The target was a ZPR1-type zinc finger protein from Nonomuraea.

Target sequence: MSNTHDEALRWESWLQAYARARDELPGPISGRCPNCGRACLRLVYRLRIPHLLIGDAHFWCDHCLQGPYLGRVEIPEAAAAAADEQAYQRLKPTIPNYKLIPPAMSDP

Starting nanobody (VHH), numbered sequentially: QLQLVESGGGLVQAGGSLRLSCTASGSSLPMGWFRQGPGKEREFVAVIDWSGTSTYYVDSVKGRFTISRDNAKNTLYLQMNSLKSEDTAVYYCAAIKRGIFVTYYWGKGTRVTVSS

This is the structural model for those sequences.
Amino acid sequence: MSNTHDEALRWESWLQAYARARDELPGPISGRCPNCGRACLRLVYRLRIPHLLIGDAHFWCDHCLQGPYLGRVEIPEAAAAAADEQAYQRLKPTIPNYKLIPPAMSDP
Amino acid sequence: QLQLVESGGGLVQAGGSLRLSCTASGSSLPMGWFRQGPGKEREFVAVIDWSGTSTYYVDSVKGRFTISRDNAKNTLYLQMNSLKSEDTAVYYCAAIKRGIFVTYYWGKGTRVTVSS
């Protein structure tokens, strides 16, 4: 009955972990997985609209193999050179088939 | 507050031209055009910053489409030339608010049909 509250807390914890990881770039990600507590977080960007630094983010834990896929994010300038389409296509095979954490909120 | 209203869609022959307009009030945000073809996801077409000096286009429309804006009239334009059947879609005007997460403010869309 209250699964919606647990989903919202889970989603928010992953967004907070993403925001911290983003703030550490271009340095290594030091944050811990919201699910398992291990320092195994990975982040791969894909630029979609380069002039506005808008793109997508794959963000997951290498141990738990779960995390969000975040569309419509601002990619930091420090990460943008490594996020163009050619770079993304080289990195795409290294992204595991991780379990997607769905967004807690539906439309509007 | 922010209101986006598209116009200018219609039926046009392949090789023809159309000009889309989008009236936008209450915003100095970057703006763009997106489109959604039958059975497809909404895709990016073109974007322009508030000053009108920086533009970017998806590869499939480069050289055929031109985005522009007239800030005195609060209007965004998309000039579409050399239209192809694959350009058939509902075209959406968008204002784009950047941040860690990007927010799109959408218009209602205007339909473009390109016939052979």
């Amino acid at each position: 009955m209250s699964n919606t509250h647990d989903e919202a807390l889970r989603w928010e914890s992953w967004l907070q972990a993403y925001a911290r990881a983003r703030d550490e770039l271009p340095g290594p990600i030091s944050g811990r997985c919201p699910n398992c507590g291990r320092a195994c977080l990975r982040l791969v960007y894909r630029l979609r609209i380069p002039h506005l630094l808008i793109g997508d983010a794959h963000f997951w834990c290498d141990h738990c193999l779960q995390g969000p896929y975040l569309g419509r994010v601002e990619i930091p300038e420090a990460a943008a050179a490594a996020a163009d389409e050619q770079a993304y296509q080289r990195l795409k095979p290294t992204i595991p088939n991780y379990k997607l954490i769905p967004p807690a909120m539906s439309d509007p | 507050q922010l209101q986006l209203v598209e116009s200018g869609g219609g039926l046009v022959q392949a090789g023809g031209s159309l000009r889309l307009s989008c009236t936008a009030s209450g915003s100095s945000l970057p703006m763009g055009w997106f489109r959604q073809g039958p059975g497809k996801e909404r895709e990016f077409v073109a974007v322009i910053d508030w000053s009108g000096t920086s533009t970017y286009y998806v590869d499939s429309v480069k050289g055929r489409f031109t985005i522009s804006r007239d800030n005195a009239k609060n209007t965004l334009y998309l000039q579409m030339n050399s239209l192809k059947s694959e350009d058939t879609a509902v075209y959406y005007c968008a204002a784009i608010k950047r941040g860690i997460f990007v927010t799109y403010y959408w218009g209602k869309g205007t339909r473009v049909t390109v016939s052979s």

All structures and outcomes described here were computed, not measured.

## Step 1: I100→L

Binder I100 lay against target Y18 and R22 and shared a backbone hydrogen bond with E74. As modeled, I100→L appeared to impair binding. The variant could not be placed reliably, so contacts offered no explanation, and the starting design remained the parent.

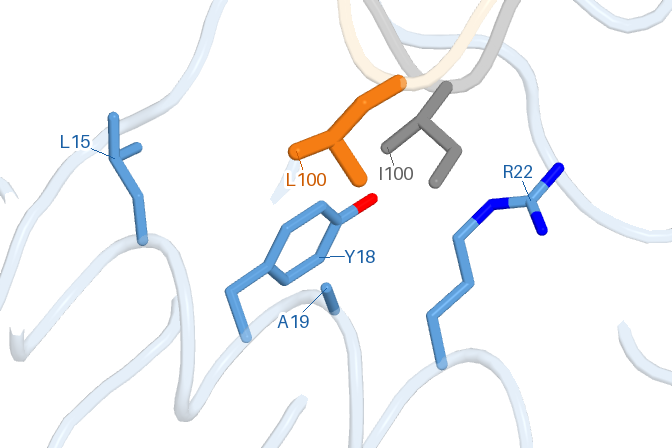
I100→L, with the old side chain gray, the new one orange, and target L15, Y18, A19 and R22 blue. Dashes in these pictures mark polar contacts in a single prediction; only those that persist from model to model count as bonds in the text.

## Step 2: F101→L

Binder F101 contacted target L15, Y18, L70 and V73. With F101→L, the binder was predicted to bind more loosely, and the edit was dropped. No dependable pose emerged, but leucine may have been too small for this hydrophobic patch.

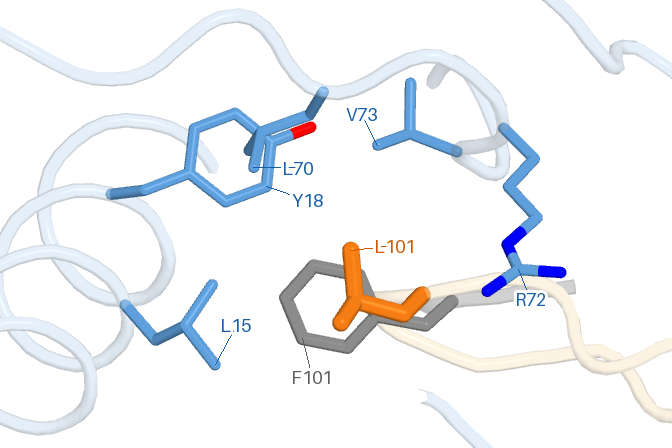
F101→L with target L15, Y18, L70, R72 and V73.

## Step 3: W50→R

Binder W50 had no consistent target contact. After W50→R, affinity was expected to decrease, and tryptophan was kept. The variant's placement was uncertain, and direct contacts did not explain the loss.

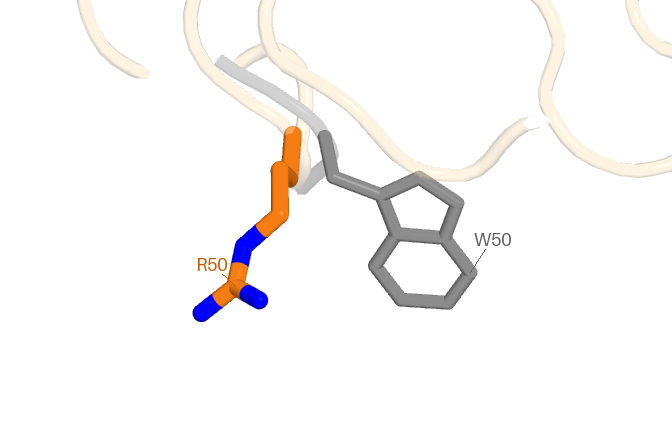
W50→R, with no target residue near enough to be drawn.

## Step 4: Y56→I

Binder Y56 rested on target I49, P50 and H51. Y56→I rendered predicted binding far stronger, and the variant became the parent.

I56 touched target H51 and L52, as binder F44 now did, and binder D59 gained a hydrogen bond to H51. Binder R98, I100 and F101 lost packing against target L52, R22 and Y18, respectively. The smaller side chain may have let the nanobody framework settle closer around H51 and L52, outweighing those losses.

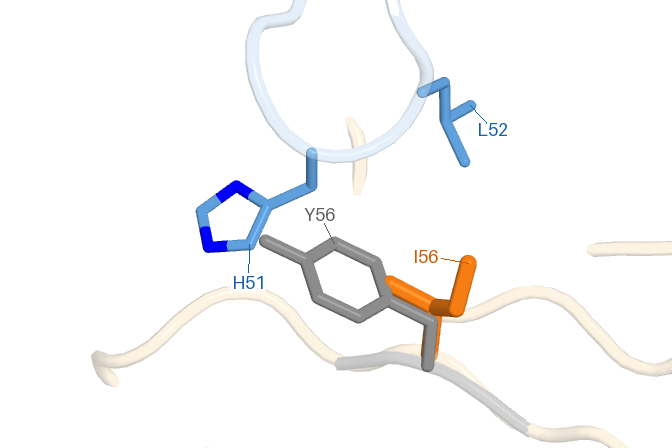
Y56→I with target H51 and L52, the old binder superposed on the new pose.

## Step 5: V47→A

Binder V47 lay against target L52. When modeled, V47→A appeared to leave binding about the same, and the parent was retained. A47 only grazed L52, and binder I56 lost its contact with that residue, suggesting that neither contact was essential.

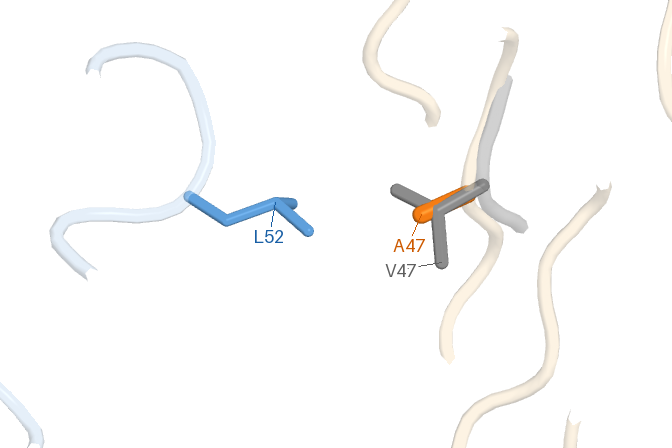
V47→A with target L52.

## Step 6: R98→I

Binder R98 formed a salt bridge with target E74, hydrogen-bonded to the L52 backbone, and leaned on I54 and E74. Once R98→I was introduced, the binder was predicted to bind far more loosely, so arginine stayed. No reliable pose was obtained, plausibly because an isoleucine side chain can supply neither polar interaction.

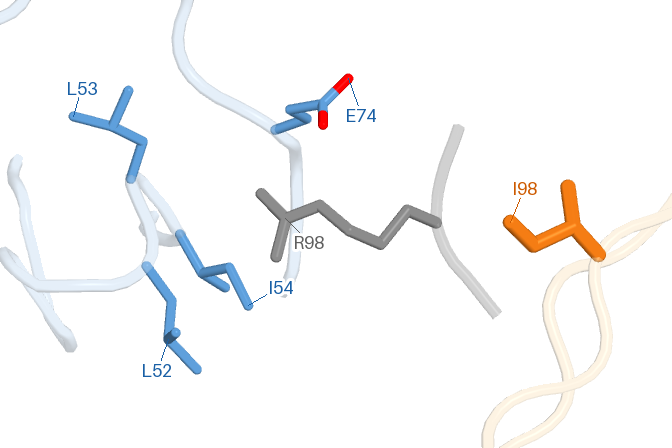
R98→I superposed on the parent's pose, with target L52, L53, I54 and E74.

## Step 7: Y104→W

Binder Y104 rested against target R72. With Y104→W, affinity was expected to fall, and the edit was not kept. W104 contacted target I49 and I54 instead, and binder F34 also reached I49. Binder I56 and R98 lost packing against target L52 and E74, respectively, and binder D59 lost its hydrogen bond to target H51. The larger ring may have gained its contacts by unsettling others.

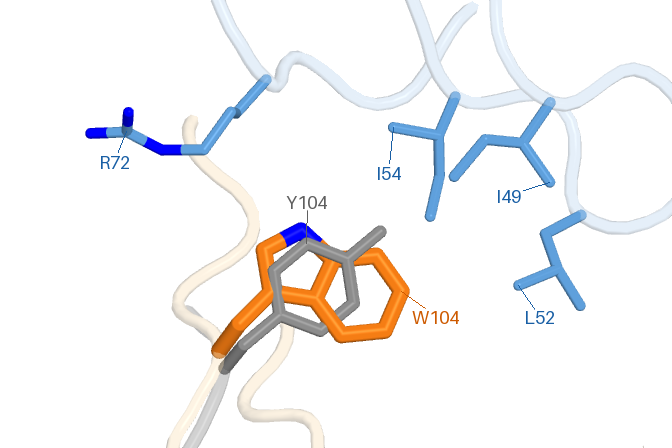
Y104→W with target I49, L52, I54 and R72.

## Step 8: R98→W

R98→W replaced the binder arginine that linked target E74 and the L52 backbone. It made predicted binding much weaker and was discarded. The variant had no dependable pose; aromatic bulk was probably a poor substitute for a flexible, charged side chain.

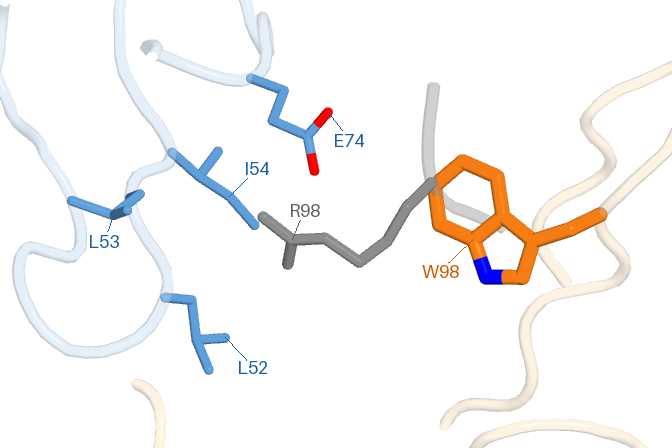
R98→W superposed on the parent's pose, with target L52, L53, I54 and E74.

## Step 9: R98→Q

R98→Q placed a neutral amide where the binder engaged target L52, I54 and E74. In the model, it appeared to impair binding severely, and the parent stood. Placement was again uncertain. Glutamine can donate hydrogen bonds, but presumably lacked the necessary reach and charge.

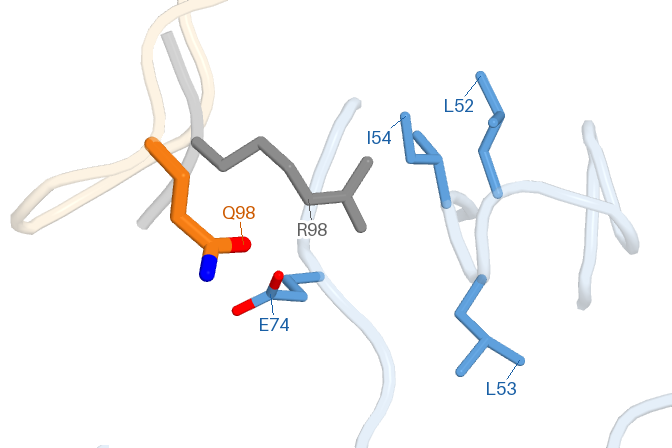
R98→Q superposed on the parent's pose, with target L52, L53, I54 and E74.

## Step 10: I100→R

In this parent, binder I100 touched target Y18 and kept its backbone hydrogen bond with E74. Carrying I100→R, the binder was predicted to bind much more loosely, and the edit was dropped. No trustworthy pose resulted. A long, charged side chain may have been ill suited to packing against the target helix at Y18.

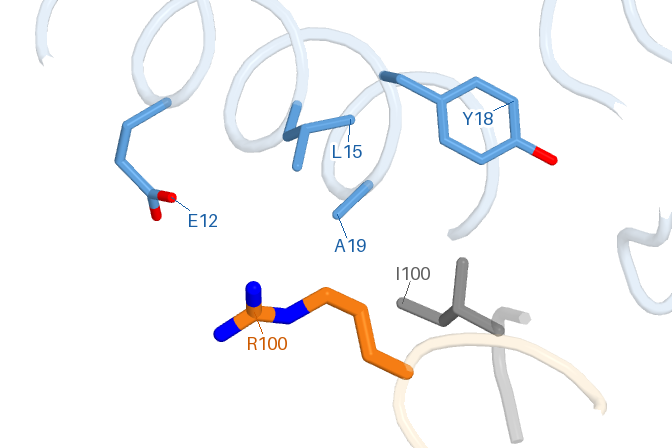
I100→R superposed on the parent's pose, with target E12, L15, Y18 and A19.

## Step 11: G99→K

Binder G99 only brushed target E74. Following G99→K, affinity was expected to decrease, and glycine was retained. Despite its positive charge, K99 made no salt bridge and still only grazed E74, while binder V102 lost contact with that residue. The loop may have depended on glycine's backbone freedom.

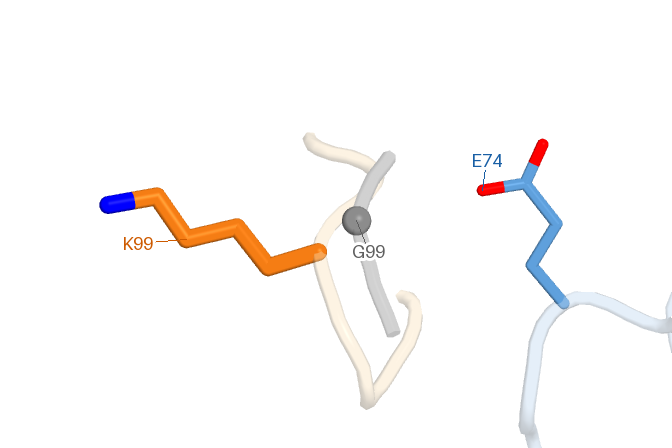
G99→K with target E74.

## Step 12: Y104→F

Y104→F removed the hydroxyl from the binder ring that lay against target R72. It strengthened predicted binding, and this variant, also carrying Y56→I, became the parent. F104 stayed on R72, while binder I56 lost contact with target L52, so the contacts did not explain the gain. The site may have preferred a less polar ring without tryptophan's bulk.

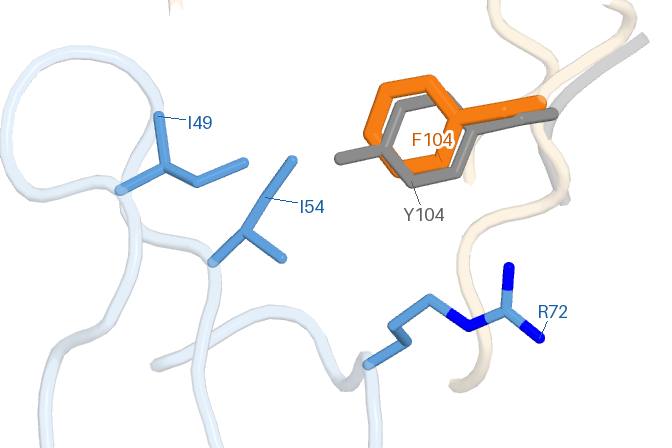
Y104→F with target I49, I54 and R72.

## Step 13: R98→M

Binder R98 still touched target I54 and made its polar links to L52 and E74. Modeling indicated that R98→M greatly impaired binding, and it was not adopted. The variant could not be positioned with confidence. Methionine is long and flexible, so this result, with the earlier replacements, pointed to a need for arginine's charged, hydrogen-bonding tip.

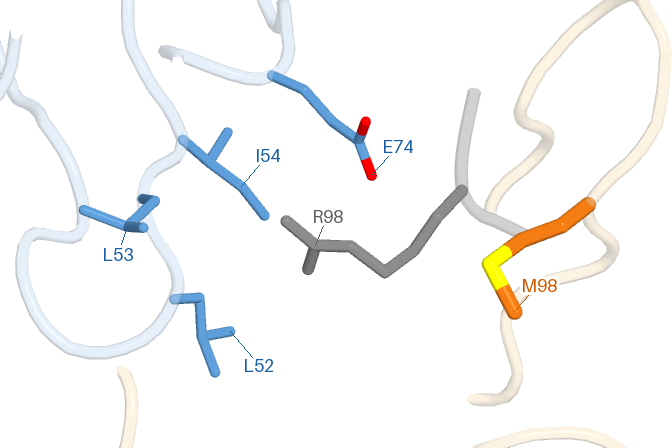
R98→M superposed on the parent's pose, with target L52, L53, I54 and E74.

## Step 14: V102→W

Binder V102 contacted target I54 and shared a backbone hydrogen bond with R72. With V102→W in place, the binder was predicted to bind far more loosely, and valine was kept.

W102 preserved both interactions and added target E74, while binder F101 reached target W11. However, binder V47 and I56 parted from target L52 and H51, respectively, and binder R98 lost its hydrogen bond to L52. The bulky ring probably shifted the binder away from that patch.

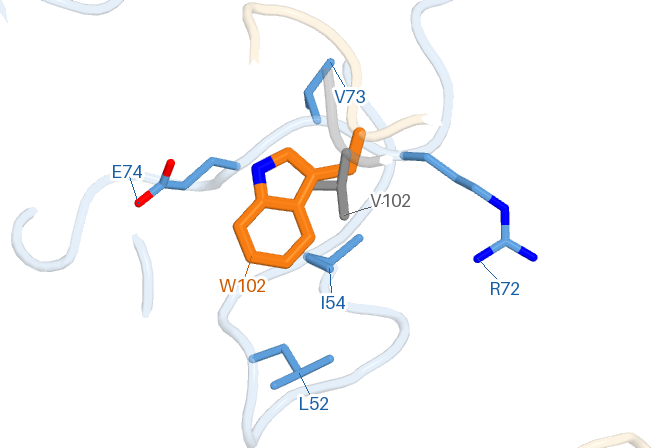
V102→W with target L52, I54, R72, V73 and E74.

## Step 15: G99→K

G99→K was repeated in the F104 parent, where binder G99 also made only marginal contact with target E74. Affinity was expected to drop, and the edit was set aside. K99 had no persistent target contact, and binder I100 lost its backbone hydrogen bond with E74, consistent with a disturbed loop.

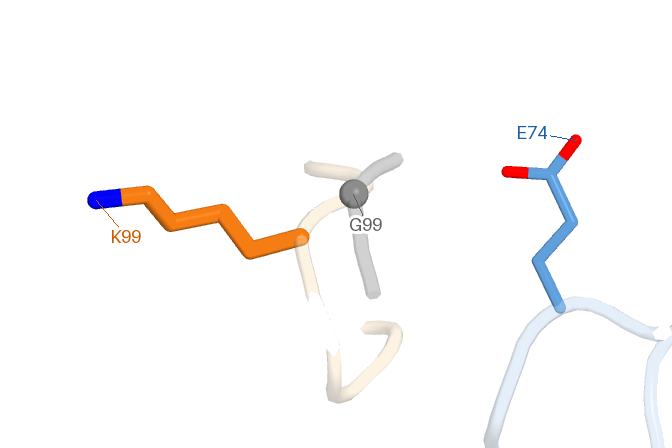
G99→K with target E74.

## Step 16: I100→L

I100→L was also repeated in this parent, where binder I100 touched target Y18 and paired with the E74 backbone. It left predicted binding about as strong as before and was not carried forward. L100 kept the Y18 contact without the hydrogen bond, and binder F104 gained contact with target I49. The contrast with step 1 suggested that tolerance for leucine depended on the rest of the interface.

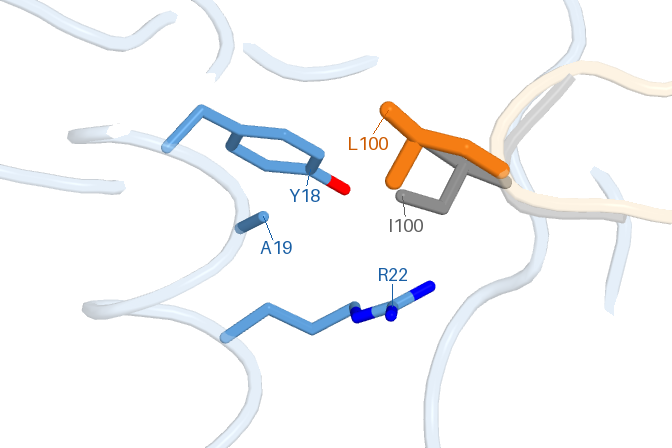
I100→L with target Y18, A19 and R22.

## Step 17: G99→H

G99→H introduced a ring where the binder's glycine skimmed target E74. As modeled, it appeared to impair binding, and the parent was kept. H99 found no stable partner. Binder F104 reached target I49, but binder R98 lost its packing against E74, and binder I100 lost its backbone hydrogen bond there. Losing that bond had been tolerated in step 16, so a broader change in loop shape seemed the likelier cause, as with lysine.

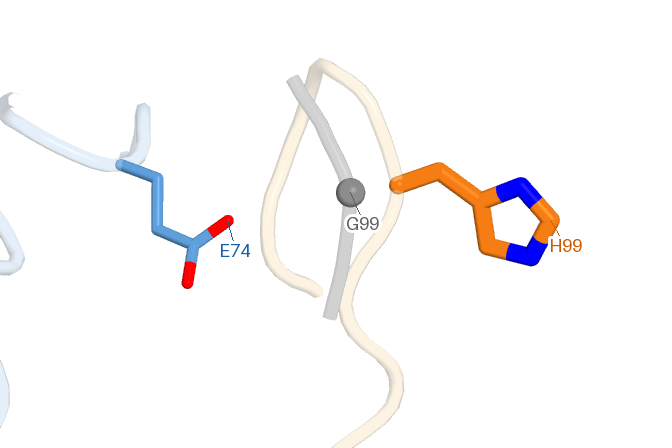
G99→H with target E74.

## What the predictions favored

The best design carried Y56→I and Y104→F. It was predicted to bind far better than the starting nanobody, and its interface was modeled with moderate confidence.

Final sequence: QLQLVESGGGLVQAGGSLRLSCTASGSSLPMGWFRQGPGKEREFVAVIDWSGTSTIYVDSVKGRFTISRDNAKNTLYLQMNSLKSEDTAVYYCAAIKRGIFVTFYWGKGTRVTVSS

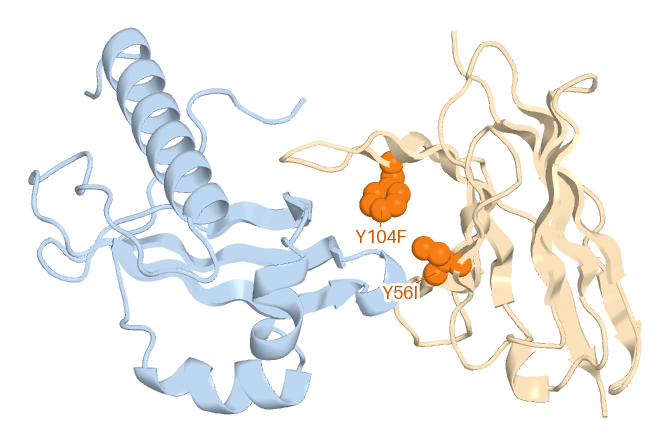
The final complex, with the target pale blue, the binder pale orange, and the side chains from Y56→I and Y104→F as orange spheres.

The predictions favored a binder loop paired with the backbone of target R72 and E74. Within it, they favored arginine at 98 to link target E74 and L52, glycine at 99, an aliphatic residue at 100 against target Y18, phenylalanine at 101 against target L15, L70 and V73, and compact valine at 102 against target I54. At binder 104, phenylalanine beside target R72 was preferred to tyrosine or tryptophan.

Target I49, H51 and L52 formed a second patch, met by binder F34, F44, V47, I56 and D59. Here isoleucine was strongly preferred to tyrosine at 56, and alanine was tolerated at 47.

The predictions weighed most heavily against uncharged replacements for binder R98, arginine at 100 and tryptophan at 102. They also disfavored lysine or histidine at 99, leucine at 101 and arginine at 50.